The binder covered a mostly helical surface of a helix-turn-helix transcriptional regulator from an unclassified Cenarchaeum. One side of this patch was a short polar stretch running from a helix into a loop. The other was a helical face with a few small nonpolar side chains among many acidic ones.

Target sequence, possibly one domain of the full protein: MDGLRLLRCICDEMRFGILEQLSQGEMTVGQIVQKIKRDQPLVSHHLKTLKECGIVSSESRGRHVVYRISSERLSALIVQIQEAGDEINDICDSTCCAK

Starting binder, an 85-residue minibinder: SRKEELMRQLEELFEKIIEIARKHDGEVAKKLEKLFREFKEEPSVQNMVRLYQTLRDVKKKLKKNKEFKPLVRFFYRVLFAFMAA

Co-folded model of the target and the binder:
């Protein structure tokens, strides 16, 4: 797995939104759906994709399945991407980051 | 130590941040105070992320305050330096 494959897995509005939520801590599908306010089948589909990529893992806890980001390094990376994006937006007042 | 110095800088910057946040929304300010206290007690990646993302939401709501955004950005630079030290 190289960096390009990782980028392909996270380069989606829904999947990045899910990762933003999970970077705060582990969640069930119901908790993610509540935060993102999108259809549960759609959220479950994207969680499956993130799990296949190895970015997210899941664990059964009794009757519930909890999802988490696979490592602290990945959680910290999500924050760095969020802040880099915000910084770029601040620079691009007149031409919103065409490149 | 370097980590202790960076924590003192974080505390100084947070005092300025929270003063502005209280004027905007007292409930949000209470949440930020709790998260910063939790981060100081246990400076894990998870606690850093919770603090970062809550403060990011406040920054978006206060984007018309020309002093708040640079203050928060400097806080983030010190925060990330603390985590790296």
């Amino acid at each position: 797995m190289d960096g390009l494959r990782l980028l392909r897995c996270i380069c989606d509005e829904m999947r990045f939104g899910i990762l933003e939520q999970l970077s705060q801590g582990e969640m069930t599908v119901g908790q993610i759906v509540q935060k993102i306010k999108r259809d549960q089948p759609l959220v479950s589909h994207h969680l499956k994709t993130l799990k296949e990529c190895g970015i997210v893992s899941s664990e059964s806890r009794g009757r519930h399945v909890v999802y988490r980001i696979s490592s602290e390094r990945l959680s910290a990376l999500i924050v760095q991407i969020q802040e880099a994006g915000d910084e770029i937006n601040d620079i691009c007042d007149s031409t919103c980051c065409a490149k | 130590s370097r980590k202790e110095e960076l924590m003192r800088q974080l505390e100084e910057l947070f005092e300025k941040i929270i003063e502005i946040a209280r004027k905007h929304d007292g409930e949000v300010a209470k949440k930020l105070e709790k998260l910063f206290r939790e981060f100081k007690e246990e400076p894990s990646v998870q606690n850093m992320v919770r603090l970062y993302q809550t403060l990011r939401d406040v920054k978006k709501k206060l984007k018309k305050n020309k002093e708040f955004k640079p203050l928060v950005r400097f806080f983030y630079r010190v925060l990330f330096a603390f985590m790296a030290a």

The binder's third helix lay across the target's S23, Q24 and V79 and extended toward D86, while its fourth helix ran along the target from V79 to D90. All structures here were computed, and every verdict on binding is a prediction from scoring a modeled interface, with nothing measured. Each step made one edit to the best design so far and was compared with it.

## Step 1: F80L

With F80L, in the binder's fourth helix, predicted binding was greatly reduced. The phenylalanine had rested against the target's V79, Q80 and E83. The leucine variant could not be placed on the target with confidence, so its contacts were unknown. Leucine is also hydrophobic, but smaller and branched, and may have been unable to cover the same surface as a flat ring. F80 was retained.

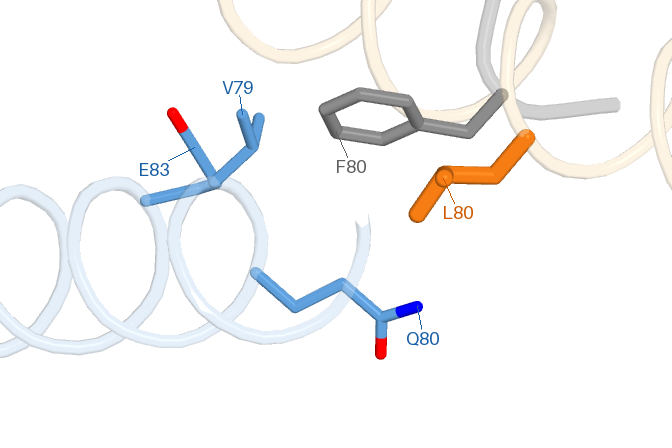
F80L beside the target's V79, Q80 and E83, with the old side chain gray, the new one orange and target residues blue. Throughout, dashed lines are the polar contacts of just the one model drawn; a bond that most other predictions lack is treated as absent in the text.

## Step 2: V49I

V49I, in the binder's third helix, was inferior by the score. Valine had touched the target's S23, Q24 and V79, and isoleucine kept these neighbors while also reaching S75. An added contact need not help: if the site was already full, the extra carbon may have held the two proteins apart. The edit was dropped.

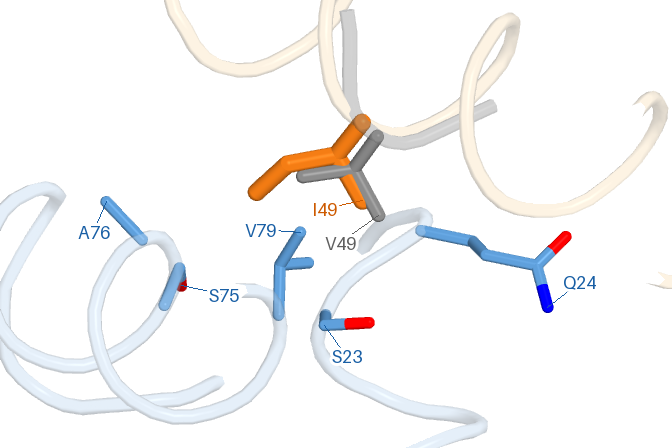
V49I with the target's S23, Q24, S75, A76 and V79.

## Step 3: R56K

R56K, farther along the binder's third helix, was predicted to be strongly deleterious. Arginine had formed a salt bridge with the target's D86, and the model gave no reliable placement for the lysine variant. Both residues are positive, but arginine's longer reach and broad guanidinium group may have suited this carboxylate better. The starting design remained the best so far.

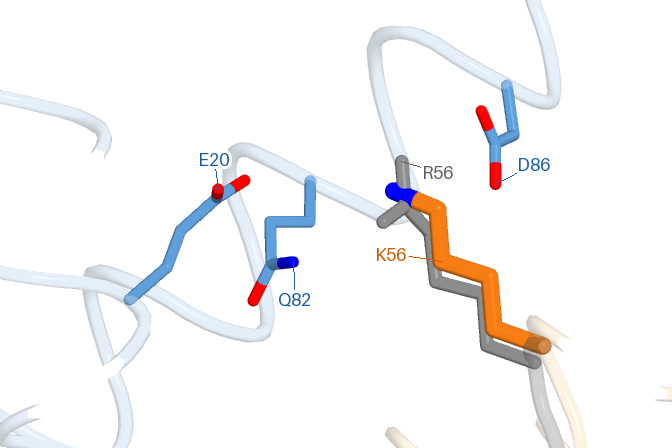
R56K near the target's E20, Q82 and D86.

## Step 4: V49A

V49A was predicted to be beneficial. Alanine still lay against the target's S23 and Q24 but no longer reached V79. Around it, the binder's V45 gained contact with the target's S75, its Q46 with G25 and its M48 with V79. Meanwhile the binder's Q53 lost a hydrogen bond to the target's S23, and its K59 lost salt bridges to E83 and D86.

Together with the isoleucine result, this suggested a tight site, where a small side chain let the neighboring part of the helix settle closer. The V49A design became the best so far.

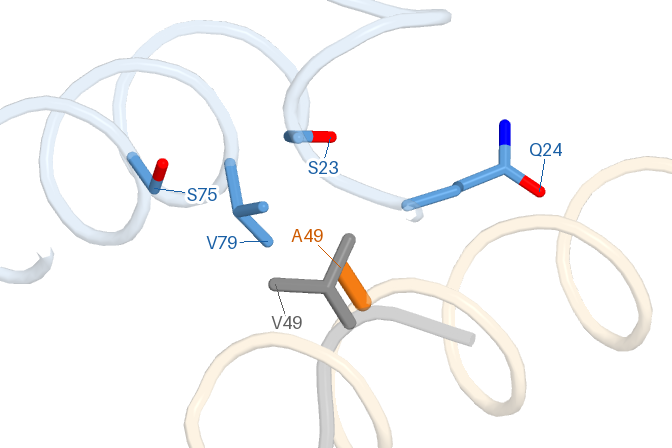
V49A with the target's S23, Q24, S75 and V79.

## Step 5: Y52N

After Y52N, in the middle of the binder's third helix, predicted binding was essentially unchanged. Tyrosine had lain across the target's V79, Q82 and E83, with hydrogen bonds to the backbone and side chain of E83 and to D86. Asparagine touched V79 and hydrogen-bonded to Q82.

Nearby, the binder's R56 shifted its packing from the target's D86 to Q82 and gained a salt bridge to E20, while the binder's K59 paired with D86 again. These gains may have offset the missing ring. The edit was not carried forward.

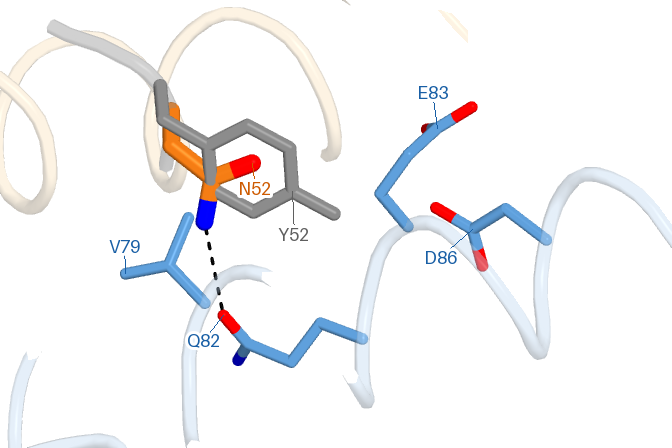
Y52N among the target's V79, Q82, E83 and D86.

## Step 6: Y52R

Y52R proved inferior by the score. In place of tyrosine's contacts, arginine made salt bridges to the target's E83 and D86, leaned on Q82 and E83, and hydrogen-bonded to the backbone of Q82. It did not touch the target's V79, which both tyrosine and asparagine had reached. Covering that hydrophobic spot may have mattered more than adding charge pairs, which are costly to strip of water. Y52 stayed.

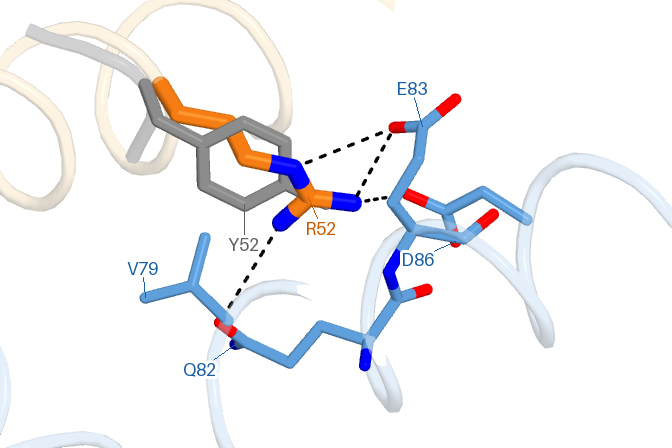
Y52R among the target's V79, Q82, E83 and D86.

## Step 7: K59E

K59E, late in the binder's third helix, reduced predicted binding. In the best design so far, this lysine formed a salt bridge with the target's D90. Glutamate found no lasting partner, and the binder's Y52 lost a hydrogen bond to the target's E83. The reversed charge probably sat poorly opposite such an acidic face, and the edit was discarded.

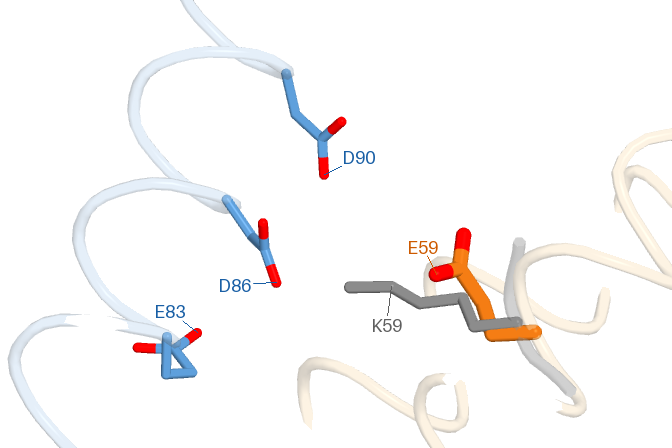
K59E opposite the target's E83, D86 and D90.

## Step 8: K59Y

K59Y was predicted to be deleterious. Tyrosine replaced the salt bridge to the target's D90 with a hydrogen bond. The binder's Q53 gained hydrogen bonds to the target's S23, Q24 and E20 backbone, while the binder's Y52 again lost one to E83. Since both a negative and a neutral replacement fared worse, the positive charge seemed to be what position 59 contributed. Lysine was kept.

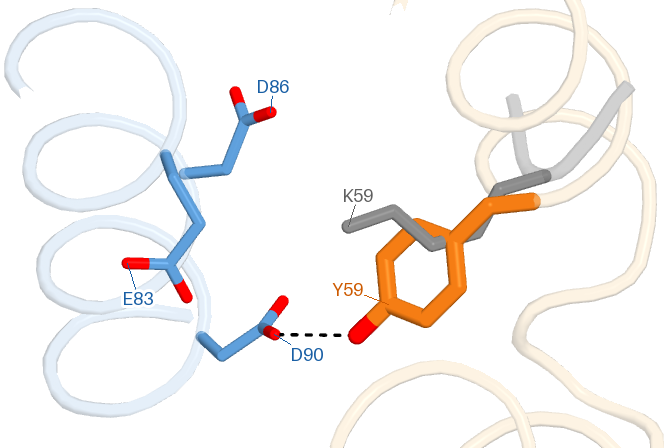
K59Y opposite the target's E83, D86 and D90.

## Step 9: R56K with A49 in place

R56K, now made in the V49A design, was inferior by the score, though less severely than in step 3. Like arginine, lysine lay against the target's D86 and formed a salt bridge with it. The binder's Y52 exchanged a hydrogen bond to the target's E83 for one to the backbone of Q82. These contacts did little to explain the loss, but both tests pointed to a preference for arginine beyond its charge. R56 remained.

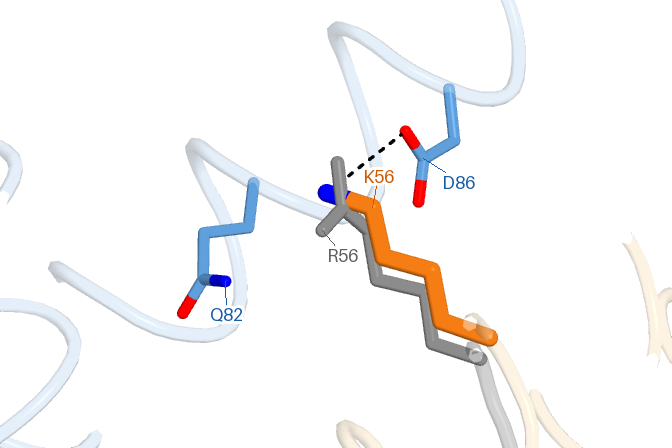
R56K beside the target's Q82 and D86.

## Step 10: R73P

Predicted binding was reduced by R73P, in the binder's fourth helix. Arginine had rested on the target's E87, whereas proline made no persistent contact. The binder's K69 also lost its packing and salt bridge with the target's D90, and its Y52 lost a hydrogen bond to E83. Proline lacks a backbone hydrogen-bond donor and may have distorted the helix, although this step could not separate that effect from the loss of arginine. The edit was set aside.

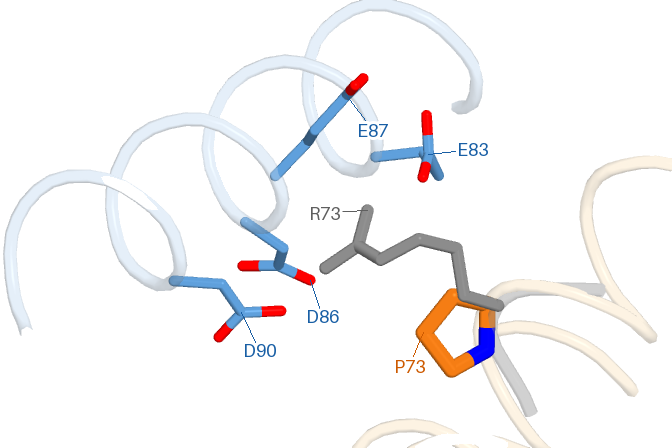
R73P facing the target's E83, D86, E87 and D90.

## Step 11: Y76A

Y76A, also in the binder's fourth helix, was predicted to be neutral. Tyrosine had leaned on the target's E83, which alanine only grazed. The binder's Y52 lost its packing with the target's Q82 and its hydrogen bonds to E83, while the binder's Q53 gained hydrogen bonds to S23, Q24 and the E20 backbone. Either the ring contributed little or the rearrangement made up for it. With no clear gain, Y76 stayed.

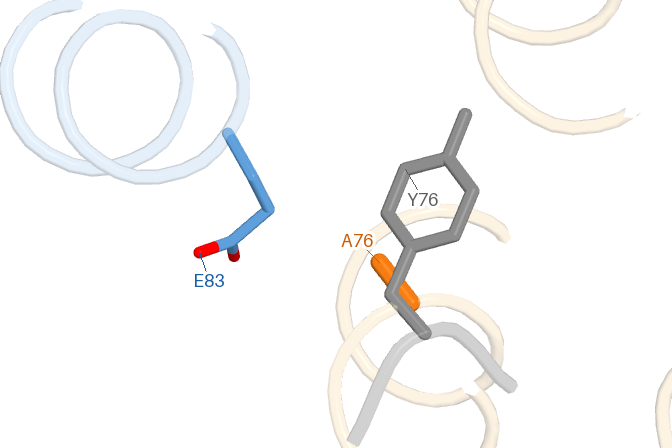
Y76A next to the target's E83.

## Step 12: K69R

K69R, near the start of the binder's fourth helix, left predicted binding about the same. Arginine preserved lysine's packing and salt bridge with the target's D90 and added a bridge to D93. At the edge of the interface, where water competes for charged groups, an extra ion pair may have been worth little. The edit was not adopted.

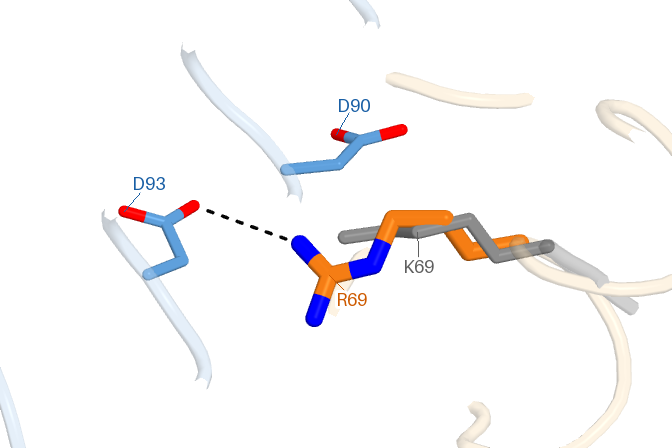
K69R with the target's D90 and D93.

## Step 13: V45W

V45W, at the beginning of the binder's third helix, was predicted to be deleterious. Valine had fitted against the target's E72, S75 and A76. Tryptophan kept E72 and A76 but traded S75 for Q80. The binder's Y76 lost contact with the target's E83, as did a hydrogen bond from the binder's Y52, suggesting that the bulky ring had shifted the fit. Valine was retained.

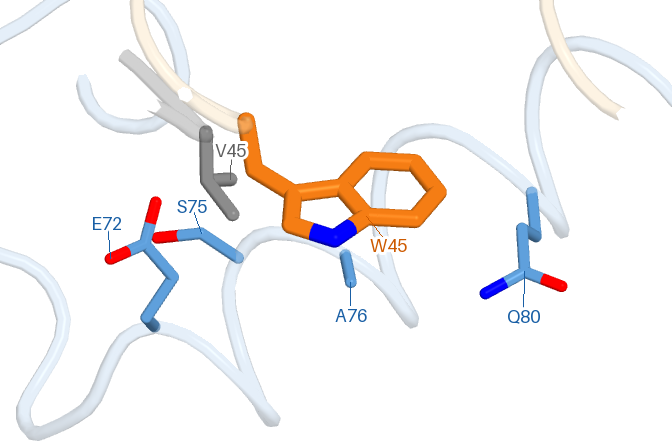
V45W against the target's E72, S75, A76 and Q80.

## Step 14: Q53Y

With Q53Y, midway along the binder's third helix, predicted binding was greatly improved. Glutamine had touched the target's Q24 and hydrogen-bonded to Q82. Tyrosine gave up that bond and packed against E20, Q24 and V79, spanning both sides of the patch. The binder's R56 moved its packing from the target's D86 to Q82, and its K59 regained a salt bridge to D86.

The rigid ring probably buried the target's V79 and the carbon portions of nearby polar side chains better than glutamine could. The design carrying V49A and Q53Y became the best so far.

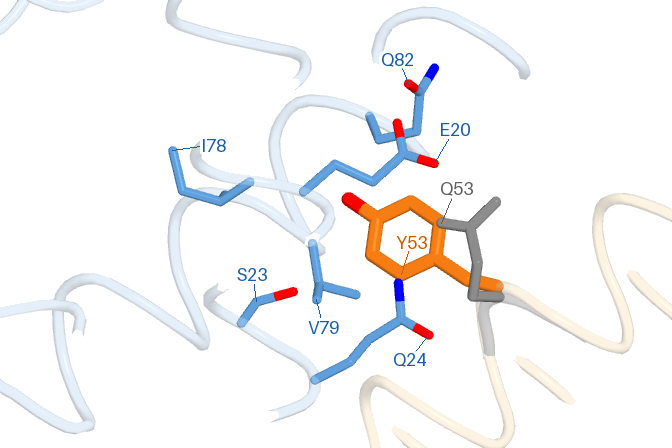
Q53Y among the target's E20, S23, Q24, I78, V79 and Q82.

## Step 15: Y76F

Y76F was neither superior nor inferior by the score. Phenylalanine rested on the target's E83 just as tyrosine had, so the hydroxyl appeared dispensable, in keeping with the earlier tolerance of alanine. The edit was not carried forward.

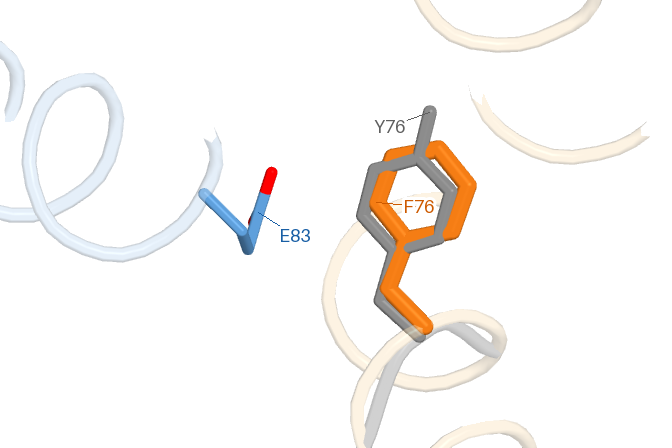
Y76F next to the target's E83.

## Step 16: K34E

Predicted binding was effectively unchanged by K34E, in the binder's second helix. Neither lysine nor glutamate held a contact with the target, which probably explained why this charge reversal was tolerated when the one at position 59 was not. K34 stayed.

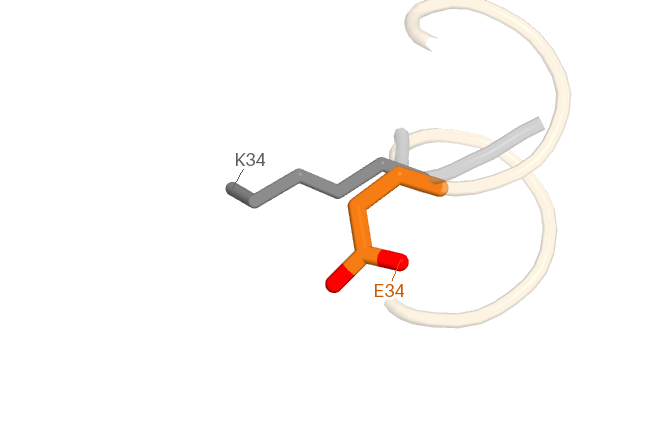
K34E, with no target residue close enough to be drawn.

## The resulting design

The best design overall carried V49A and Q53Y. It was far superior to the starting binder by the score, and its interface was modeled with confidence.

Final binder sequence: SRKEELMRQLEELFEKIIEIARKHDGEVAKKLEKLFREFKEEPSVQNMARLYYTLRDVKKKLKKNKEFKPLVRFFYRVLFAFMAA

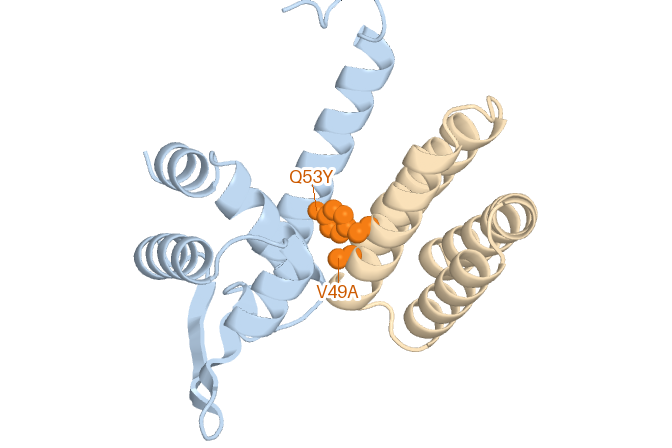
The whole final complex, with the target pale blue, the binder pale orange and the side chains that differ from the start as orange spheres.

The predictions favored close packing around the target's V79 and Q24. On the binder, that meant a small side chain at 49, tyrosine at 53 and phenylalanine at 80, with valine preferred to tryptophan at 45. Position 52 accepted tyrosine or asparagine, both of which reached the target's V79. Toward the target's D86 and D90, the predictions favored positive binder residues: arginine at 56, lysine at 59 and either at 69. Binder positions 76 and 34 tolerated the replacements tried.

The changes they disfavored in the binder were added bulk at 45 or 49, leucine at 80, arginine at 52, lysine at 56, loss of positive charge at 59 and proline at 73. Overall, they favored a snug fit at the center of the patch, flanked by positive charges facing the acidic helix, over simply adding polar contacts.